# Side-chain chemistry at the interface between a minibinder and a bacterial response regulator

An aspartate sits among the methionines and other nonpolar residues of one helix of a bacterial response regulator, placing a negative charge beside an oily surface. This regulator, possibly a single domain of the full protein, is the target of a 66-residue minibinder. All structures and binding outcomes described here are predictions of a computational model, not measurements.

The target sequence: MITPLRILIVEDEPLIAMMLEDFIEALGHKRAGTADSVATALPLVERGSFDAVILDVNLRGGELCWPVADRLVEDGKPYLLASGGQAEALPGAHATAPVLAKPFTMDGVRVALDRLAG

The starting binder: DKAAFKYYYRILESLKDYAYQRGKFKLYRRAKRFLKYLKKTDNPYDPDLLAVVKNYIEFFIKKANQ

The binder's second helix lies along the target's Leu15 and Met18 and reaches the acidic Glu21, Asp22 and Glu25. Its third helix covers Ile16, Met19 and Phe23 and meets the target loop containing Pro103 and Phe104. Mutated residues always belong to the binder, and the residues they contact belong to the target. Each variant is compared with the parent sequence, the best design up to that point.

## Lys26 to Tyr and Arg30 to Ser

On the second helix, Lys26 forms a salt bridge with the target's Glu25. Arg30 pairs with Glu21 and Asp22, lies against Met18 and hydrogen bonds to its backbone. The variant is a poorer predicted binder. Tyr26 finds no stable partner and Ser30 only grazes Asp22, so the loss of positive charge facing the acidic patch is the likely cause.

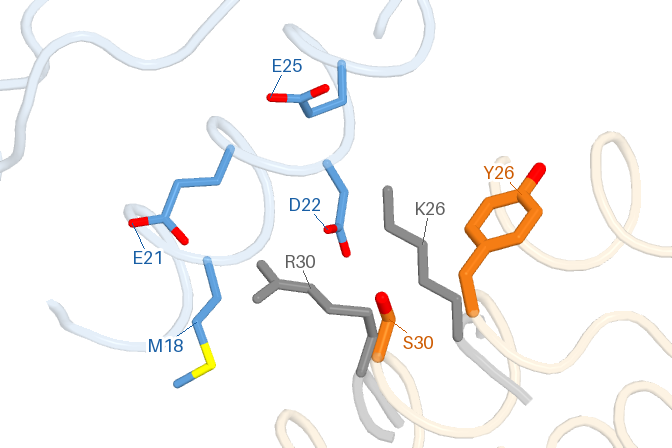
Arg30 to Ser and Lys26 to Tyr, with old side chains in gray, new ones in orange, and the target's Met18, Glu21, Asp22 and Glu25 in blue. Dashes in these pictures mark polar contacts in a single prediction; the text goes by what most predictions agree on, which may be fewer bonds.

## Leu38 to Lys and Tyr56 to Glu

Leu38 touches the target's Leu15, while Tyr56, on the third helix, rests against Met19 and Asp22 and hydrogen bonds to the latter. Predicted binding is greatly reduced, and the model cannot place the binder reliably. Either change could be responsible: lysine brings charge to a nonpolar contact, and glutamate would be expected to repel Asp22.

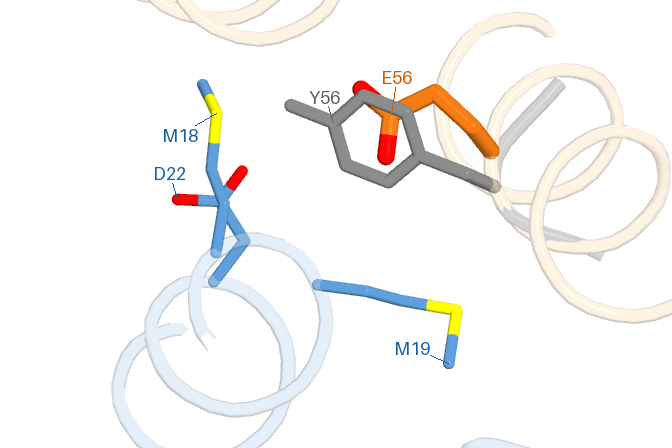
Tyr56 to Glu, overlaid on the parent's pose, with the target's Met18, Met19 and Asp22.

## Arg30 to Lys and Arg33 to Lys

Both arginines lie against the target's Met18, and Arg30 also binds its backbone and the carboxylates of Glu21 and Asp22. The pair of mutations is predicted to destabilize the complex. Lys33 still touches Met18, but Lys30 leaves Met18 and Glu21 to pair with Asp22 and Glu25, and Lys26 loses its bridge to Glu25. Since charge is conserved, this rearrangement of partners may explain the decline.

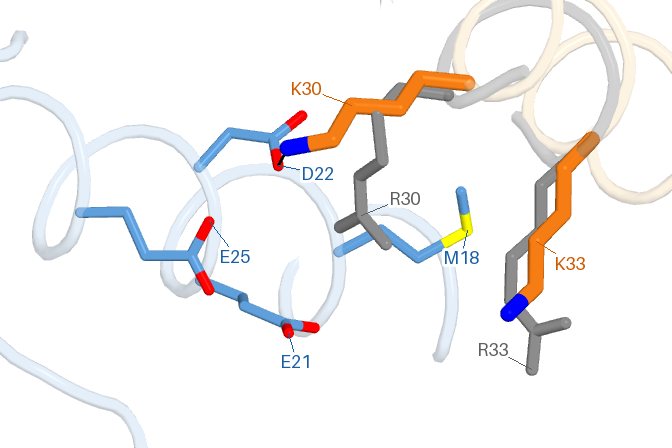
Arg30 to Lys and Arg33 to Lys beside the target's Met18, Glu21, Asp22 and Glu25.

## Lys26 to Glu and Leu49 to Ala

Lys26 pairs with the target's Glu25, and Leu49, on the third helix, contacts Glu13 and Leu15. By the model, this variant is far less likely to bind, and no dependable arrangement emerges. Reversing a charge near Glu25 and shortening a nonpolar side chain could each contribute.

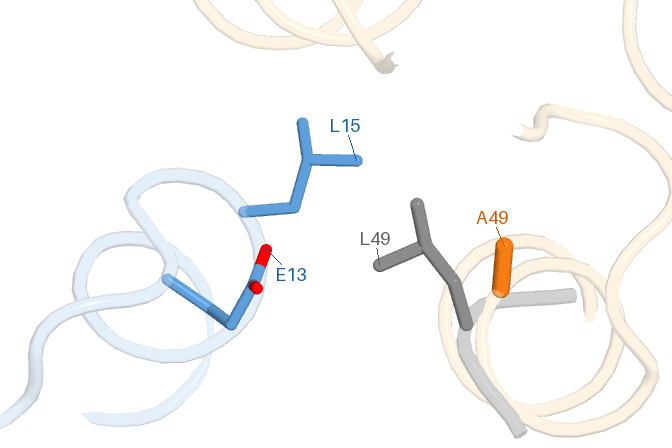
Leu49 to Ala near the target's Glu13 and Leu15.

## Tyr37 to Ala

Tyr37 extends from the second helix over the target's Pro14, Leu15 and Met18. Predicted binding is essentially unchanged, and the parent sequence is retained. Alanine only brushes Leu15 and Met18, and Arg30 loses its packing against Met18, which suggests that the ring contributes little despite its broad contact.

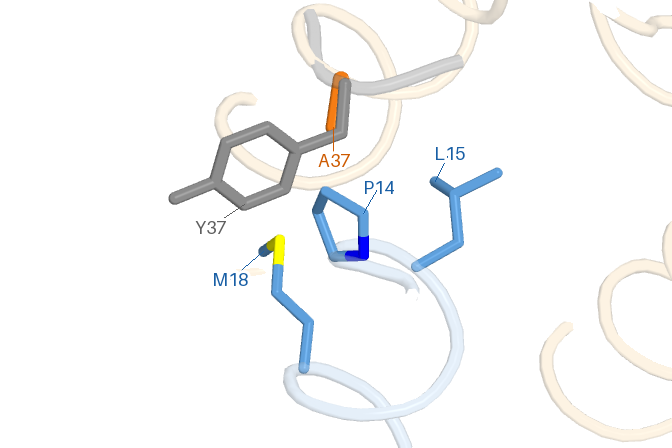
Tyr37 to Ala over the target's Pro14, Leu15 and Met18.

## Val52 to Thr and Tyr56 to Phe

Val52 sits against the target's Ile16 and Met19, one helical turn from Tyr56 and its hydrogen bond to Asp22. The result is a much poorer predicted binder whose position is uncertain. Both mutations roughly preserve shape, so the hydroxyl lost at position 56 or the one gained at position 52 is probably at fault.

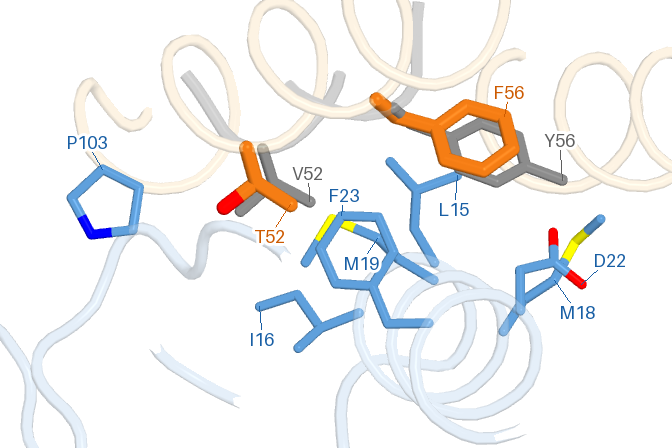
Val52 to Thr and Tyr56 to Phe, with target residues including Ile16, Met19, Asp22 and Phe23.

## Val52 to Asn

Val52 makes purely nonpolar contact with the target's Ile16 and Met19. Replacing it is predicted to stabilize the complex, and Asn52 enters the parent sequence. Asparagine keeps those contacts, reaches Pro103 and hydrogen bonds to the backbone of Phe104. Its amide probably helps by satisfying a main-chain group in the target loop, which valine cannot do.

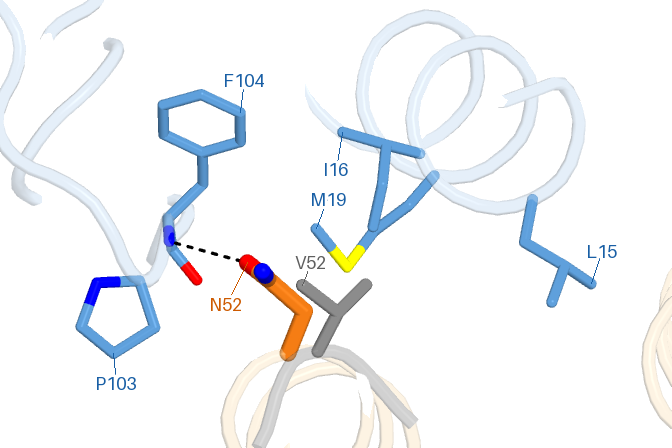
Val52 to Asn among the target's Leu15, Ile16, Met19, Pro103 and Phe104.

## Arg30 to Lys and Leu38 to Phe

Arg30 contacts the target's Met18 and bridges to Glu21 and Asp22, while Leu38 touches Leu15. Predicted binding improves, and both mutations are carried forward. Phe38 stays on Leu15, Lys30 pairs with Asp22 and Glu25, and the binder's Arg33 gains a salt bridge to Glu21. That last bridge, absent when both arginines became lysine, may help, as may the larger side chain at position 38.

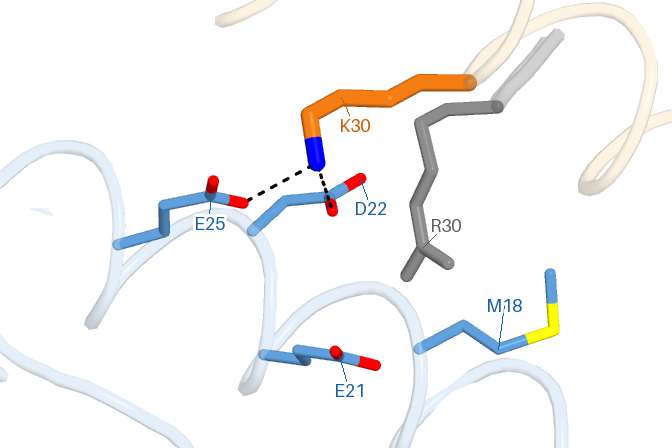
Arg30 to Lys facing the target's Met18, Glu21, Asp22 and Glu25.

## Lys30 to Arg and Asn43 to Tyr

Lys30 bridges to the target's Asp22 and Glu25, whereas Asn43, in a binder loop, scarcely reaches Glu13. The model finds this variant less likely to bind. Arg30 returns to Glu21, Asp22 and the Met18 backbone, Arg33 loses Glu21, and Tyr43 has no lasting contact. The arginines may compete for one glutamate, although an effect of the loop mutation cannot be excluded.

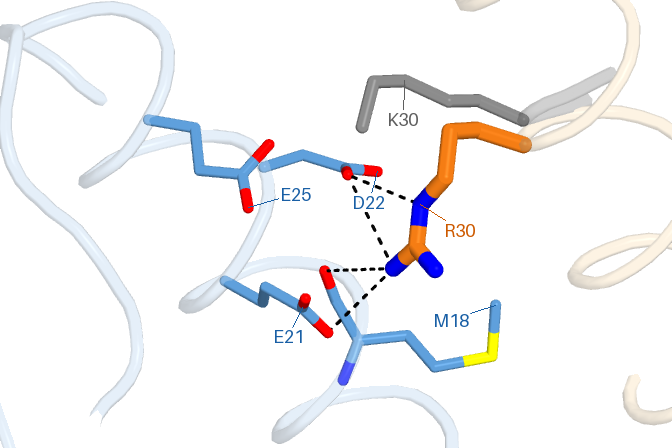
Lys30 to Arg with the target's Met18, Glu21, Asp22 and Glu25.

## Lys26 to Arg and Asn52 to Phe

Lys26 pairs with the target's Glu25, and Asn52 lies among Ile16, Met19 and Pro103 while bonding to the Phe104 backbone. Predicted binding is reduced. Arg26 preserves the salt bridge, and Phe52 extends its packing to Lys102 and Phe104, but the hydrogen bond disappears and the binder's Leu49 loses Ile16. Added bulk seems a poor substitute for the amide, though the mutations are not separated.

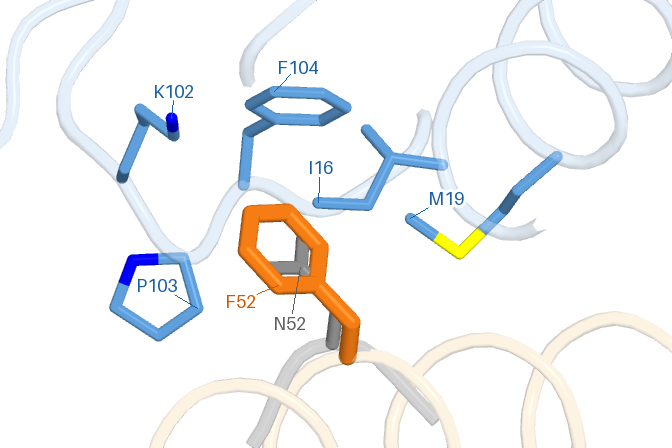
Asn52 to Phe beside the target's Ile16, Met19, Lys102, Pro103 and Phe104.

## Phe38 to Leu

Phe38 rests against the target's Leu15. Restoring leucine gives a poorer predicted binder, so phenylalanine is favored here in its own right. Leucine touches the same residue, and the contacts alone do not explain the difference.

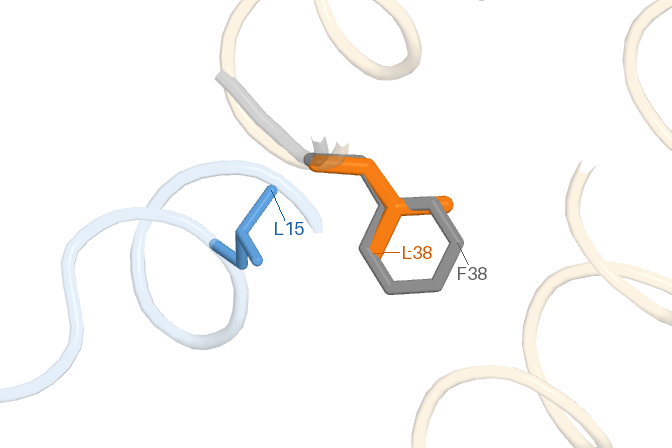
Phe38 to Leu next to the target's Leu15.

## Lys62 to Phe and Lys63 to Met

Near the end of the third helix, Lys62 has no consistent partner and Lys63 just reaches the target's Ala26. The variant is a better predicted binder and becomes the parent sequence. Phe62 meets Met106 and Met63 settles against Ala26. Together they appear to extend the nonpolar interface, though their individual shares are unknown.

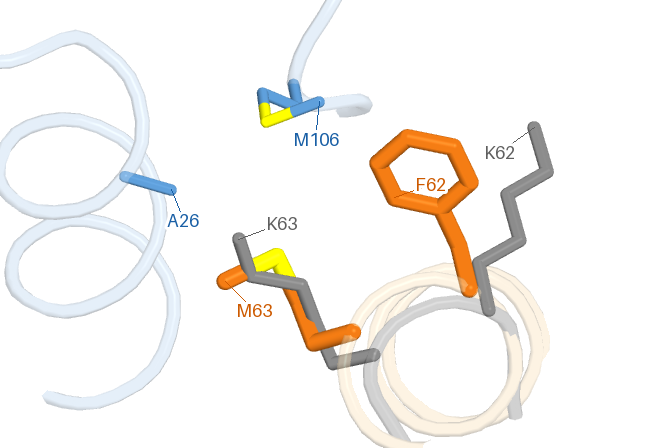
Lys62 to Phe and Lys63 to Met with the target's Ala26 and Met106.

## Tyr56 to Asn

Tyr56 combines packing against the target's Met19 and Asp22 with a hydrogen bond to Asp22. This mutation is predicted to destabilize the complex severely, leaving no well-defined binding mode. Asparagine can donate hydrogen bonds, but it is probably too short to reach the carboxylate or fill the space of the ring.

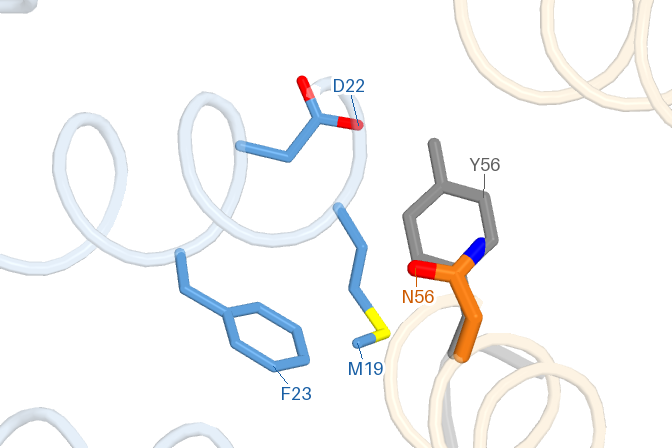
Tyr56 to Asn near the target's Met19, Asp22 and Phe23.

## Asp48 to Leu and Val53 to Leu

On the third helix, Asp48 makes no persistent contact and Val53 only skims the target's Met19. Predicted binding falls. Leu48 reaches Lys102 and Pro103 and Leu53 meets Met19, yet the binder's Asn55 loses its hydrogen bond to the Pro103 backbone. The new packing may disturb the fit against the target loop.

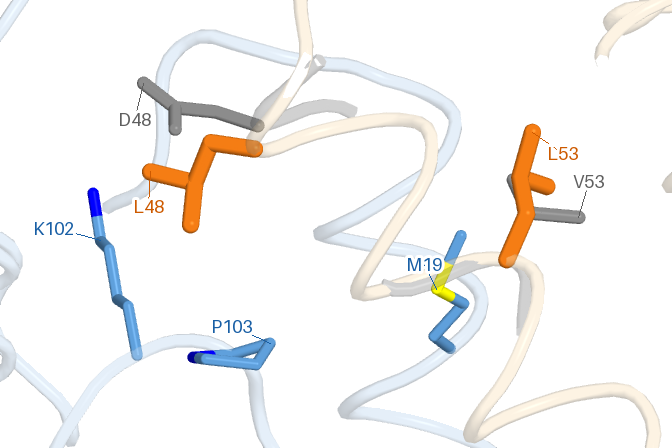
Asp48 to Leu and Val53 to Leu with the target's Met19, Lys102 and Pro103.

## Phe34 to Arg and Thr41 to Asn

Phe34 projects from the second helix onto the target's Leu15, Met18 and Met19, while Thr41, in a loop, lightly touches Leu15. This is a far poorer predicted binder. Arg34 keeps Met18 and bridges to Glu21 and Asp22 but leaves Leu15 and Met19, and Asn41 holds no contact. The salt bridges apparently fail to repay the lost nonpolar packing.

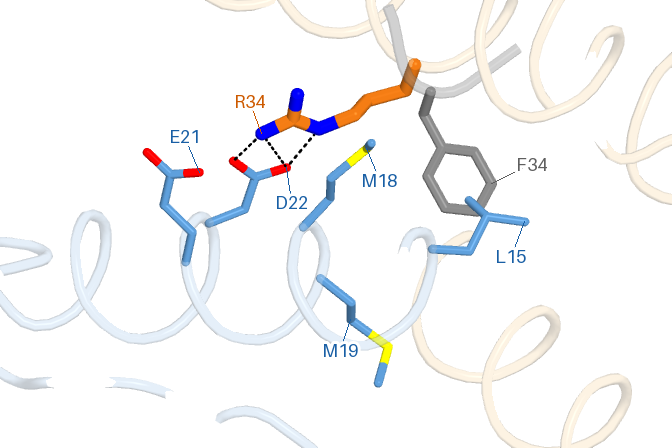
Phe34 to Arg with the target's Leu15, Met18, Met19, Glu21 and Asp22.

## Phe34 to Arg and Tyr37 to Ala

Both rings cover the target's Leu15 and Met18, and Phe34 also reaches Met19. Predicted binding drops sharply. Arg34 binds Asp22 and the Met18 backbone, both new residues touch Met18 but not Leu15, and the binder's Asn52 loses Met19. Because Ala37 was tolerated in an earlier background, position 34 is the likelier cause.

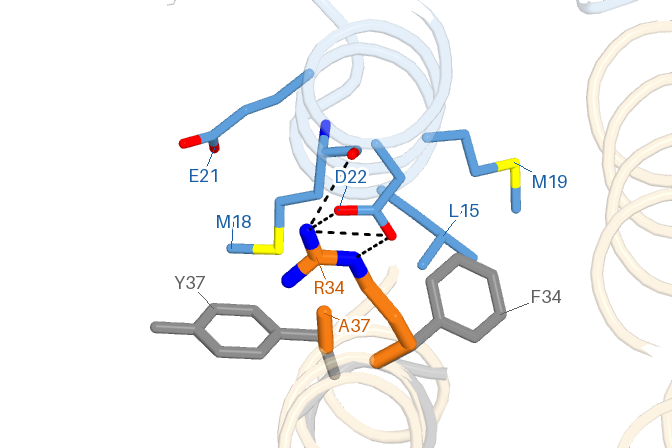
Phe34 to Arg and Tyr37 to Ala beside the target's Leu15, Met18, Met19, Glu21 and Asp22.

## Ala31 to Leu and Phe34 to Arg

Ala31 has no regular target contact, unlike Phe34, a turn away, which spans Leu15, Met18 and Met19. The variant is much less likely to bind, by the model. Leu31 gains no partner, and Arg34 again trades Leu15 and Met19 for salt bridges. The binder's Asn55 loses Thr105 and its bond to Pro103, and Met63 leaves Ala26, suggesting that the disturbance spreads to the third helix.

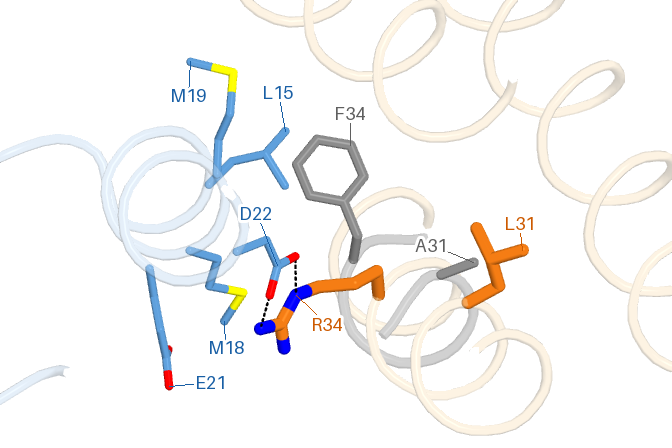
Ala31 to Leu and Phe34 to Arg with the target's Leu15, Met18, Met19, Glu21 and Asp22.

## Tyr56 to Phe

Tyr56 lays its ring against the target's Met19 and Asp22 and offers its hydroxyl to the carboxylate. Without that hydroxyl, predicted binding is greatly reduced. Phe56 still contacts Met19 and Asp22 and adds Phe23, so the missing hydrogen bond is the probable cause. The same loss could account for the earlier result with Thr52 and Phe56.

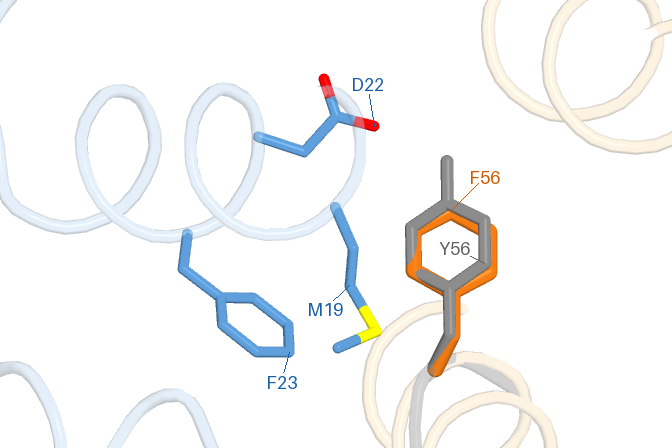
Tyr56 to Phe among the target's Met19, Asp22 and Phe23.

## Phe34 to Arg and Val53 to Leu

Phe34 contacts the target's Leu15, Met18 and Met19, and Val53 grazes Met19. The combination is predicted to destabilize the complex, though less severely than the other Arg34 variants. Arg34 touches Met18 and pairs with Asp22, while Leu53 reaches Leu15, perhaps partly replacing the ring. The binder's Leu49 nevertheless loses Leu15, and Asn55 loses Thr105 and its bond to Pro103.

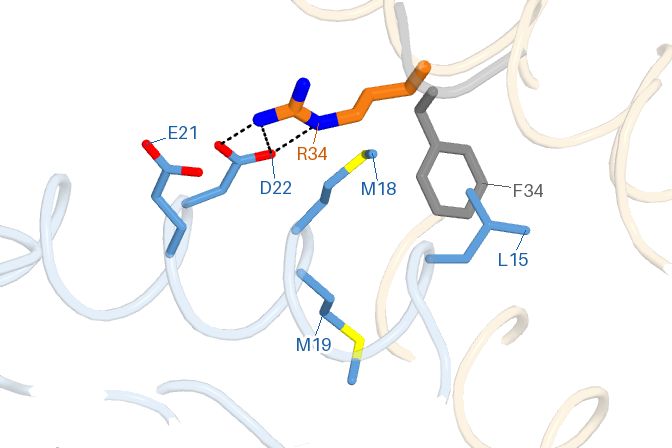
Phe34 to Arg near the target's Leu15, Met18, Met19, Glu21 and Asp22.

## The resulting design and the preferences of the target

The best design carries Arg30 to Lys, Leu38 to Phe, Val52 to Asn, Lys62 to Phe and Lys63 to Met. It is a far better predicted binder than the starting design, and its interface is modelled with confidence.

Its sequence: DKAAFKYYYRILESLKDYAYQRGKFKLYRKAKRFLKYFKKTDNPYDPDLLANVKNYIEFFIFMANQ

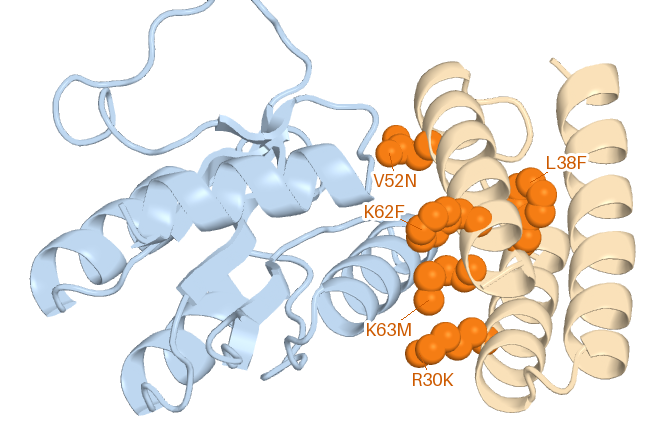
The final complex, with the target in pale blue, the binder in pale orange and side chains that differ from the start as orange spheres.

The predictions favor a nonpolar interface secured by well-placed polar groups. The target's Asp22 calls for tyrosine at binder position 56, supplying both ring and hydroxyl. Its Phe104 loop suits asparagine at position 52, accompanied by Asn55 in backbone hydrogen bonding. The surface of Leu15, Met18 and Met19 favors phenylalanine at position 38 and probably at 34, whereas Tyr37 appears dispensable. Leu49 and Phe59 add packing, and large nonpolar residues at 62 and 63, taken as a pair, extend it over the target's Met106 and Ala26.

Positive charge is favored opposite the target's Glu21, Asp22 and Glu25, with the binder's Lys30 and Arg33 sharing the carboxylates. The predictions argue against removing or reversing charge along this edge, placing charged residues on the nonpolar patch, replacing Tyr56, or adding bulk at the expense of hydrogen bonds to the target loop.